Antibody Fv designs against ketohydroxyglutarate aldolase

The target was ketohydroxyglutarate aldolase from Arthrobacter, possibly just one domain of it: MNFTVTVQDSHRSEIQDVAERLRARGLEVDRVLEAVGMITGSAPEDRQAELEAVDGVSSVDGEVRFLLPPPDSDIQ

The starting Fv, numbered sequentially along each chain, was: VH: EVQLLESGGGLVQPGGSLRLSCAASGFAFRFNRMSWVRQAPGKGLEWVSAIRGYDGKTYYADSVKGRFTISRDNSKNTLYLQMNSLRAEDTAVYYCAKFQDDSAYWGQGTLVTVSS VL: DIQMTQSPSSLSASVGDRVTITCRASQSIRDFLNWYQQKPGKAPKLLIYAASTLLSGVPSRFSGSGSGTDFTLTISSLQPEDFATYYCQQNYNKEPLTFGQGTKVEIK

Predicted complex (target, then binder):
Amino acid sequence: MNFTVTVQDSHRSEIQDVAERLRARGLEVDRVLEAVGMITGSAPEDRQAELEAVDGVSSVDGEVRFLLPPPDSDIQ
Amino acid sequence: EVQLLESGGGLVQPGGSLRLSCAASGFAFRFNRMSWVRQAPGKGLEWVSAIRGYDGKTYYADSVKGRFTISRDNSKNTLYLQMNSLRAEDTAVYYCAKFQDDSAYWGQGTLVTVSS
Amino acid sequence: DIQMTQSPSSLSASVGDRVTITCRASQSIRDFLNWYQQKPGKAPKLLIYAASTLLSGVPSRFSGSGSGTDFTLTISSLQPEDFATYYCQQNYNKEPLTFGQGTKVEIK
Repeated sequence: MNFTVTVQDSHRSEIQDVAERLRARGLEVDRVLEAVGMITGSAPEDRQAELEAVDGVSSVDGEVRFLLPPPDSDIQ
Repeated sequence: EVQLLESGGGLVQPGGSLRLSCAASGFAFRFNRMSWVRQAPGKGLEWVSAIRGYDGKTYYADSVKGRFTISRDNSKNTLYLQMNSLRAEDTAVYYCAKFQDDSAYWGQGTLVTVSS
Repeated sequence: DIQMTQSPSSLSASVGDRVTITCRASQSIRDFLNWYQQKPGKAPKLLIYAASTLLSGVPSRFSGSGSGTDFTLTISSLQPEDFATYYCQQNYNKEPLTFGQGTKVEIK
């Protein structure tokens, strides 16, 4: 399942630390977007609550599927 | 604000050695991947080396493997490139860089000239 | 390693022209494609990440498109300050990050 993690404004300058904590919780990090304060990646769906509990995380949003993705998408 | 300042460039004879330094500030240095990118006069950009923040793993372009060593001192927020067995084709401006998926920060570069 | 091939290597155009630069990856890189502008004596400046997303402060005449292997940078109306060399860069594999060979844009 794909997740978008919003980083707390207070931790945005340390977003790589937050990414390391998320990796330790099983997030396979895809992008670290420092300018917008977001981290994207994938993990089993049952990890969402654990990812939300990570220090520096404001919210975790799962991907909602409503369209057939392009051929180059990794989402199913 | 992110700032990167390279130093240690200069003129060196073939077979010689130099150590480049990059002083970093304005971000959590110890967890950030740091990179060296070079540009020969009038040529394009060439990735040289990187060091990861979280596990310190190092990577090198084939053209420099075995001759160059990237390292970091997290207590001084400083990135290094030890360049040994220098060749004329290593002549370039060397940039220290911090790459994120949505941003890139570069130093001003330091010139290395390898000439007899 | 992922090879990046830019076309053309150089071009000349007039102020107001539409300019198109292409970049091809040797394998799919999804949308992990960045565009840089470099002026003489300066470090490169990131313009576009994720193939099409402009950085804050980049003029809207710049646009990027593509995914997979084929990518395009477009300048809709060339300005005198756009005289520079442009590089694409993939960041799908981060070690190594690889750059295209560059496209020099000259104003007639």

Every structure and binding outcome here was computed, and nothing was measured.

The first step, VH Asp101Met/VH Ser103Ala/VL Arg30Ser, made the modelled interaction much weaker. VH Asp101 had rested against target Arg31 and hydrogen-bonded to the backbone of target Val32, while VL Arg30 had formed a salt bridge with target Asp30. VH Ser103 had only grazed target Glu34. The variant could not be placed reliably, plausibly because two polar anchors went at once, and the starting design was kept.

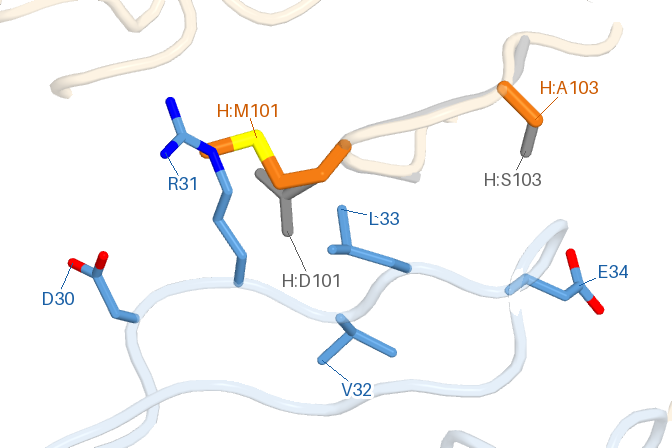
VH Asp101Met and VH Ser103Ala laid onto the earlier pose beside target Asp30 to Glu34, with old side chains gray, new ones orange and target residues blue. Throughout, dashed lines are the polar contacts of just the one model drawn; some don't hold up in repeat predictions, and the text doesn't count them.

With VH Asp101Asn/VL Tyr49Glu, the modelled interaction again became far weaker. Asparagine keeps the shape of aspartate but lacks its charge, which may matter beside target Arg31. The other swap put an acid where a framework tyrosine had brushed the hydrophobic target Leu33. No dependable pose emerged, and either change could have been responsible.

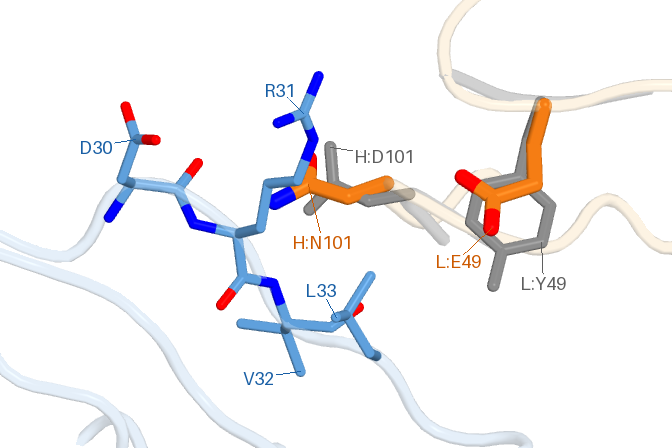
VH Asp101Asn and VL Tyr49Glu laid onto the earlier pose, near target Asp30 to Leu33.

Next came VH Phe31Gly/VH Asp101Glu/VL Asp31Asn, which greatly weakened the modelled interaction. Glycine removed the ring that had lain against target Asp17, glutamate lengthened the side chain that reached the target Val32 backbone, and asparagine neutralized the VL partner in a salt bridge to target Arg31. The pose was too uncertain to separate these effects.

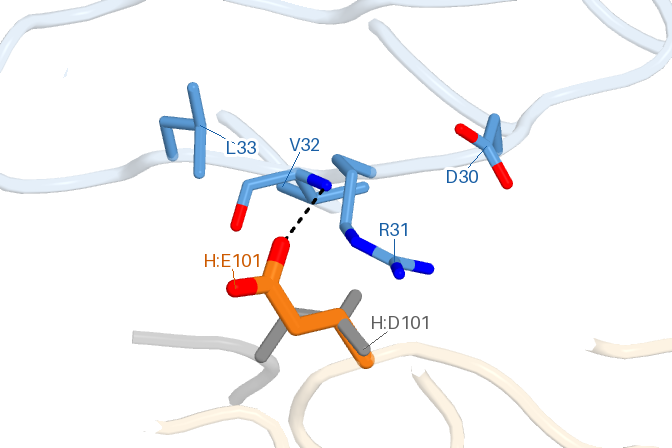
VH Asp101Glu with target Asp30 to Leu33.

VH Phe31His/VH Tyr54Arg/VH Asp101Gln also left the modelled interaction much weaker. The two aromatics, in CDR-H1 and CDR-H2, had leaned on Asp17 and Glu20 of the target helix, and glutamine altered both length and charge at VH 101. New contacts could not be assigned, though every step so far had shared the loss of VH Asp101.

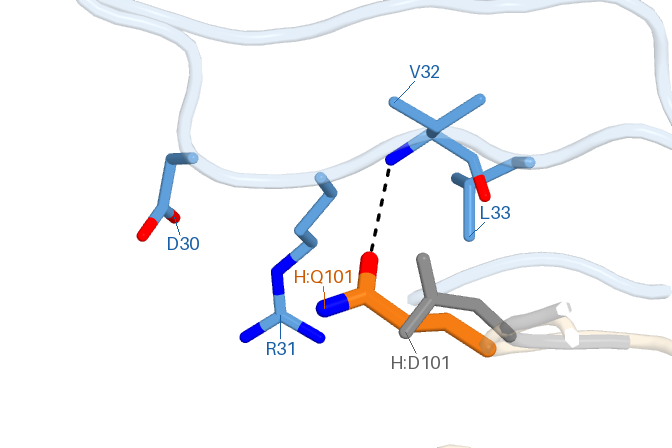
VH Asp101Gln alongside target Asp30 to Leu33.

The single swap VL Asp31Gln weakened the modelled interaction. The CDR-L1 aspartate had formed a salt bridge with target Arg31, which a neutral amide cannot do, and the variant had no trustworthy pose. Since nothing else changed, this was direct evidence for aspartate here, probably because of its charge. The starting Fv remained the best design so far.

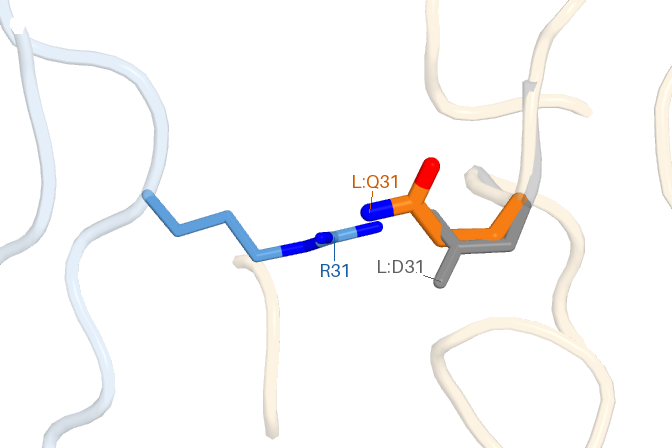
VL Asp31Gln laid onto the earlier pose beside target Arg31.

VH Phe27Gly/VH Tyr54Arg strengthened the modelled interaction and became the best design so far. Where tyrosine had simply packed against target Glu20, arginine formed a salt bridge with it, a natural match for an acidic helix face. VH 27 made no lasting contact as either residue. In CDR-H3, VH Gln100 gained a hydrogen bond to target Glu34, and VH Asp102 one to the target Val36 backbone. The new bridge was an appealing explanation, but the swaps were not tested separately.

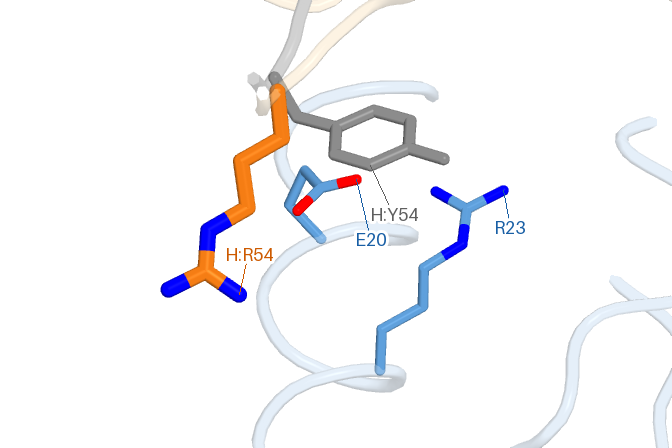
VH Tyr54Arg with target Glu20 and Arg23.

On that background, VH Ala28Ser/VH Gln100Ser/VL Thr53Tyr made the modelled interaction stronger again, and all three swaps were carried forward. The local contacts did not explain the gain. VH Ser28 lay against target Glu14 just as alanine had, and VL Tyr53 had no consistent partner. VH Ser100 gave up glutamine's hydrogen bonds to target Gln16 and Glu34, only skimming Val32 and Glu34. The pose shifted, however, so the smaller side chain may have let the Fv settle differently.

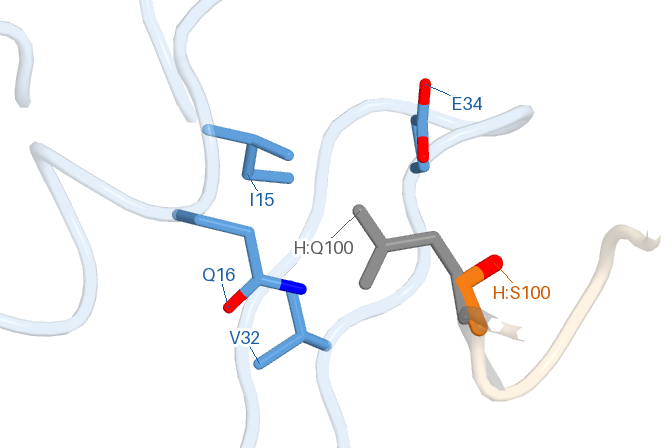
VH Gln100Ser among target Ile15, Gln16, Val32 and Glu34.

The modelled interaction was essentially unchanged by VH Ser28Lys/VH Phe31Lys/VH Asn32Val, which was not retained. VH Lys28 reached target Ser13 as well as Glu14, and VH Lys31 traded the ring's packing on target Gln16, Asp17 and Glu20 for a salt bridge with Asp17. Valine lost a faint contact with target Gln16. Elsewhere, VH Ser100 packed against target Glu34, but VH Asp101 lost its main-chain hydrogen bond with target Val32. Gains and losses may have cancelled.

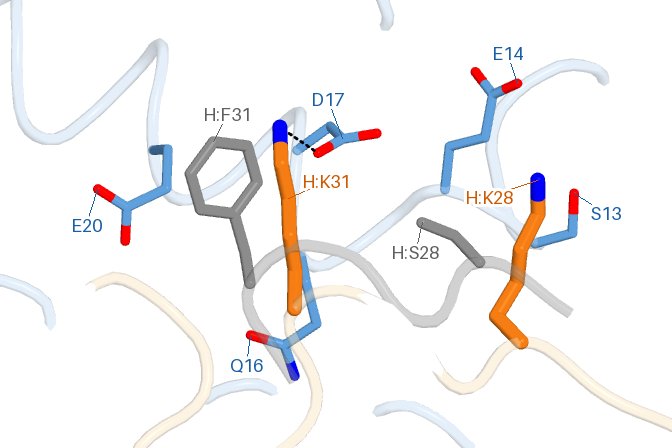
VH Phe31Lys and VH Ser28Lys with target Ser13, Glu14, Gln16, Asp17 and Glu20.

VH Ser28Tyr/VH Asp101Glu gave a weaker modelled interaction. The tyrosine added a hydrogen bond to target Glu14, and the glutamate formed a salt bridge with target Arg31 and touched Leu33. Yet both the side-chain and main-chain hydrogen bonds from VH 101 to the target Val32 backbone disappeared. Although the tyrosine could have contributed, this suggested that the short reach of aspartate, holding CDR-H3 close to the target strand, was worth more than another ion pair.

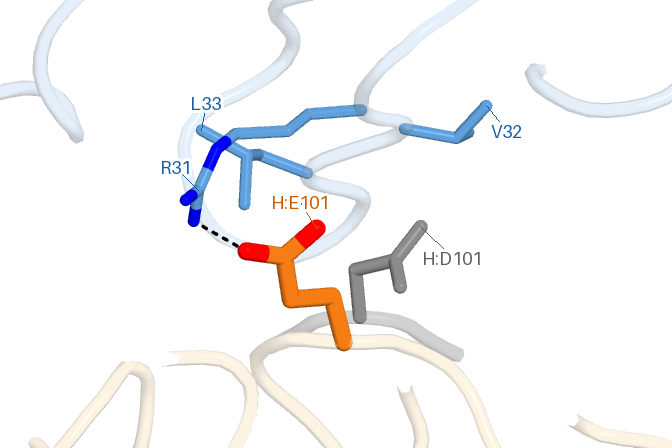
VH Asp101Glu with target Arg31, Val32 and Leu33, the old binder laid onto the new pose.

After VH Asp102Asn/VL Phe32His, the modelled interaction was far weaker. VH Asp102 had hydrogen-bonded to the backbone of target Glu34, Ala35 and Val36. Asparagine kept the bonds to Glu34 and Ala35 but lost Val36, along with the packing on Glu34. A carboxylate accepts hydrogen bonds through both oxygens, which probably suits this loop better than an amide. VL His32, meanwhile, only grazed target Asp30 and Arg31, whereas phenylalanine had packed against Arg31. New hydrogen bonds from VH Ser100 to target Val32 and from VH Ser103 to target Glu34 did not compensate.

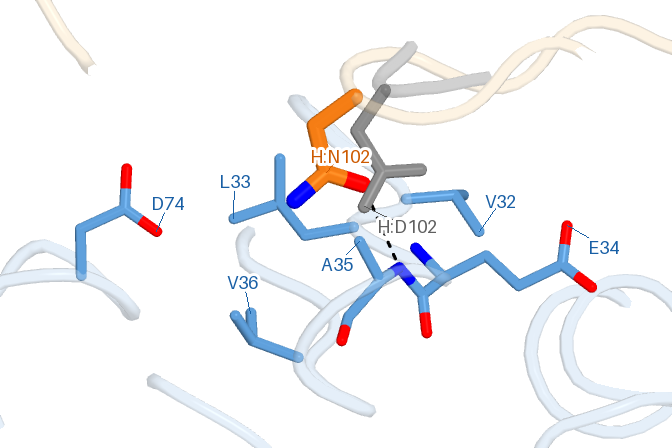
VH Asp102Asn with target Val32 to Val36 and Asp74.

VH Asp102Leu/VL Asp31His sharply weakened the modelled interaction. A leucine side chain cannot hydrogen-bond to the backbone of the target loop, and histidine removed the negative charge paired with target Arg31. The variant found no reliable pose, consistent with disruption at both sites.

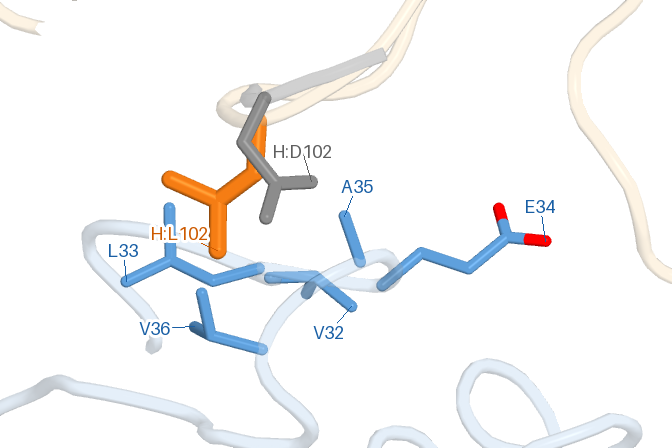
VH Asp102Leu laid onto the earlier pose beside target Val32 to Val36.

The pair VH Arg54Gln/VL Arg30Lys made the modelled interaction weaker. By now VH Arg54 was packing against target Glu20 without the salt bridge, close to the like-charged target Arg23. Glutamine kept the packing and added a backbone hydrogen bond with Glu20. VL Lys30, though still positive, failed to maintain the bridge to target Asp30. The pose also moved: VH Ser28 left target Glu14 and VH Phe31 left Gln16 and Asp17, while VH Arg30, Asn32 and Ser100 picked up target Glu14, Gln16 and Glu34, respectively. The lost bridge and rearranged CDR-H1 may have outweighed any relief of repulsion.

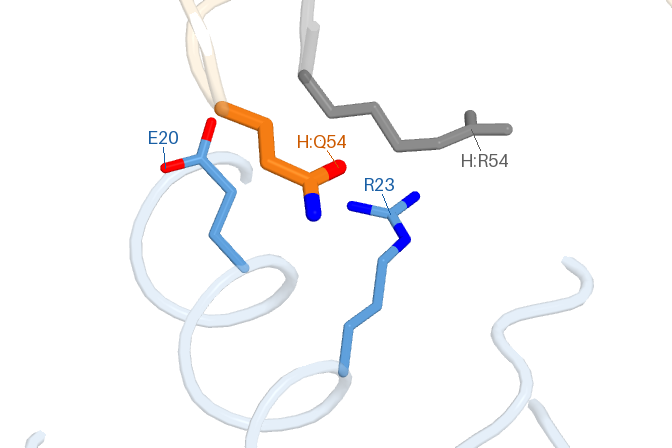
VH Arg54Gln with target Glu20 and Arg23.

A much weaker modelled interaction followed VH Asp101Tyr/VH Ser103Thr. The serine had been only marginally in contact with target Glu34, so the likelier cause was a bulky ring replacing the small acid bonded to the target Val32 backbone. Without a credible pose, that remained an inference.

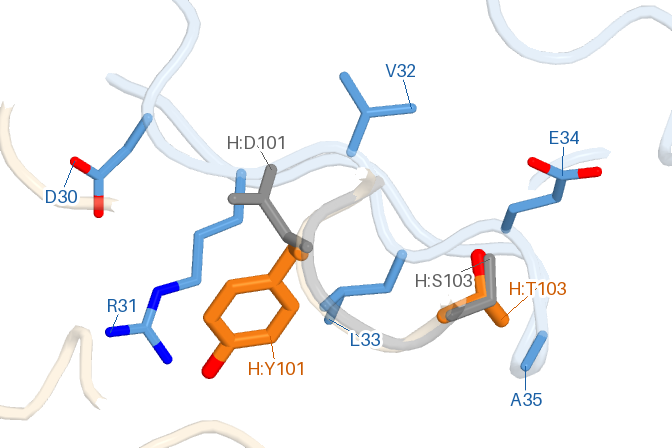
VH Asp101Tyr and VH Ser103Thr laid onto the earlier pose, near target Asp30 to Ala35.

VH Tyr105Gly on its own left the modelled interaction about the same. The tyrosine, at the end of CDR-H3, had just brushed target Glu34. Glycine made no contact, and a salt bridge appeared elsewhere between VH Arg30 and target Asp17. The ring seemed dispensable for the interface, but the swap was not carried forward.

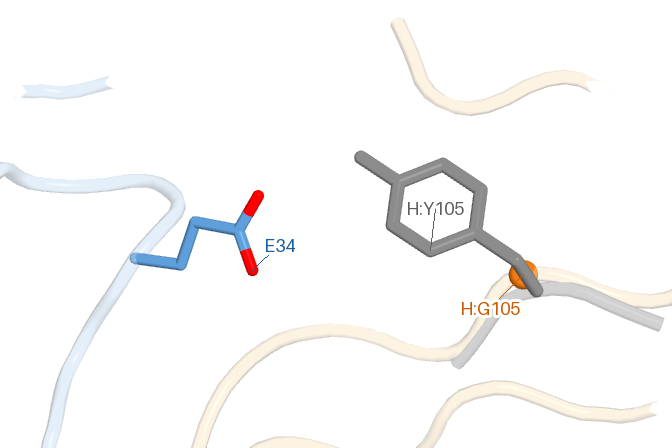
VH Tyr105Gly and target Glu34.

With VH Asp102Ser/VL Arg30Tyr/VL Asp31Ser, the modelled interaction became far weaker. These swaps removed the carboxylate holding the backbone of target Glu34 to Val36 and both CDR-L1 charges paired with target Asp30 and Arg31. Hydroxyl groups were apparently poor substitutes taken together, and the Fv could not be positioned with confidence.

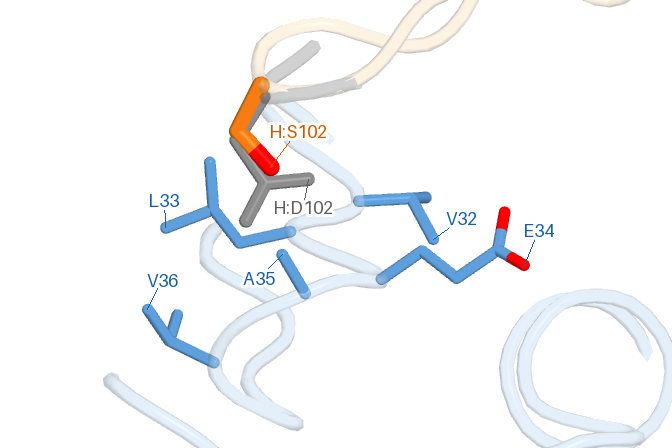
VH Asp102Ser laid onto the earlier pose beside target Val32 to Val36.

VH Gly27Phe, restoring the original residue, strengthened the modelled interaction and gave a new best design so far. The ring made only glancing contact with target Ser13, but VH Ser28 gained a hydrogen bond to target Asp17 and VH Asn32 packed against target Gln16. Phenylalanine here commonly supports the fold of CDR-H1, so it probably acted by positioning its neighbours. This also hinted that the earlier gain from VH Phe27Gly/VH Tyr54Arg had owed more to the arginine, although the background had since changed.

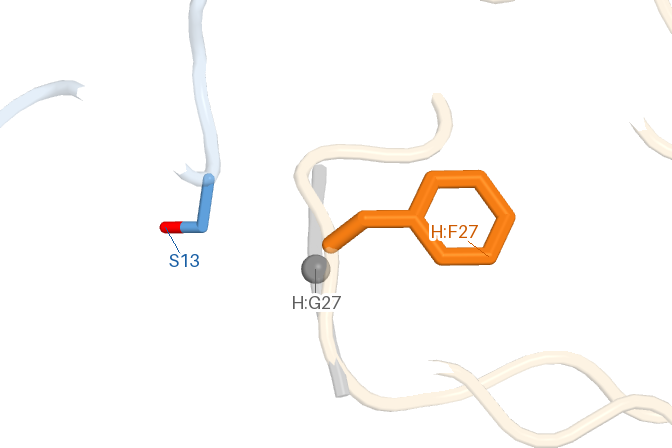
VH Gly27Phe near target Ser13, the old binder laid onto the new pose.

VL Phe32Glu/VL Tyr49Met made the modelled interaction much weaker. Glutamate replaced the ring's packing on target Arg31 with a salt bridge, but the existing bridges from VL Asp31 to target Arg31 and from VL Arg30 to target Asp30 were lost, as was the main-chain bond between VH Asp101 and target Val32. Methionine also gave up the tyrosine's contact with target Leu68. Added packing of VH Arg54 on target Arg23 and VH Ser100 on target Glu34 did not make up for this. The new acid may have competed with its neighbour for the same arginine.

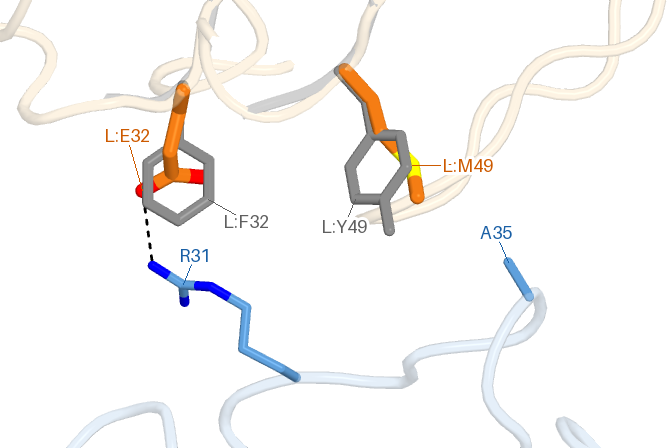
VL Tyr49Met and VL Phe32Glu with target Arg31 and Ala35, the old binder laid onto the new pose.

The best design overall was the one obtained by restoring VH Phe27: VH: EVQLLESGGGLVQPGGSLRLSCAASGFSFRFNRMSWVRQAPGKGLEWVSAIRGRDGKTYYADSVKGRFTISRDNSKNTLYLQMNSLRAEDTAVYYCAKFSDDSAYWGQGTLVTVSS VL: DIQMTQSPSSLSASVGDRVTITCRASQSIRDFLNWYQQKPGKAPKLLIYAASYLLSGVPSRFSGSGSGTDFTLTISSLQPEDFATYYCQQNYNKEPLTFGQGTKVEIK

It differed from the start by VH Ala28Ser/VH Tyr54Arg/VH Gln100Ser/VL Thr53Tyr, and its modelled interaction was much stronger, with moderate confidence in the predicted interface. In this model VL Tyr53 had found partners, lying along target Leu68, Pro69, Pro70 and Pro71.

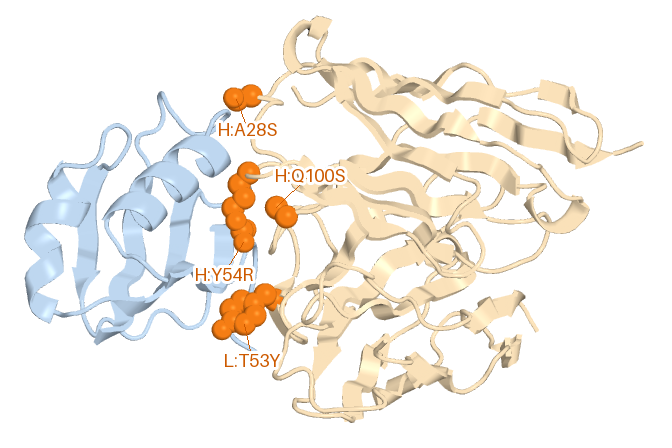
The final complex, with the target pale blue, the binder pale orange and side chains that differ from the start as orange spheres.

Above all, the predictions favored short acids at VH 101 and 102, bonded to the target backbone at Val32 and from Glu34 to Val36, with VH Lys98 pairing with target Glu34. Every variant that replaced either aspartate had a weaker modelled interaction, though each carried other swaps too. Target Asp30 and Arg31 were best served by arginine at VL 30, aspartate at VL 31 and phenylalanine at VL 32.

Around that core, the models favored VH Phe27 supporting CDR-H1, a small polar VH Ser28 by target Ser13, Glu14 and Asp17, and VH Phe31 and Arg54 against the target helix, although a variant with lysine at VH 31 held level. Serine at VH 100 and tyrosines at VL 49 and 53, facing the target's Leu68 and proline stretch, completed the preferred set without being tested singly. The predictions argued against lengthening or neutralizing the CDR-H3 aspartates, removing the CDR-L1 charges, or adding a salt bridge at the expense of backbone hydrogen bonds and existing ion pairs.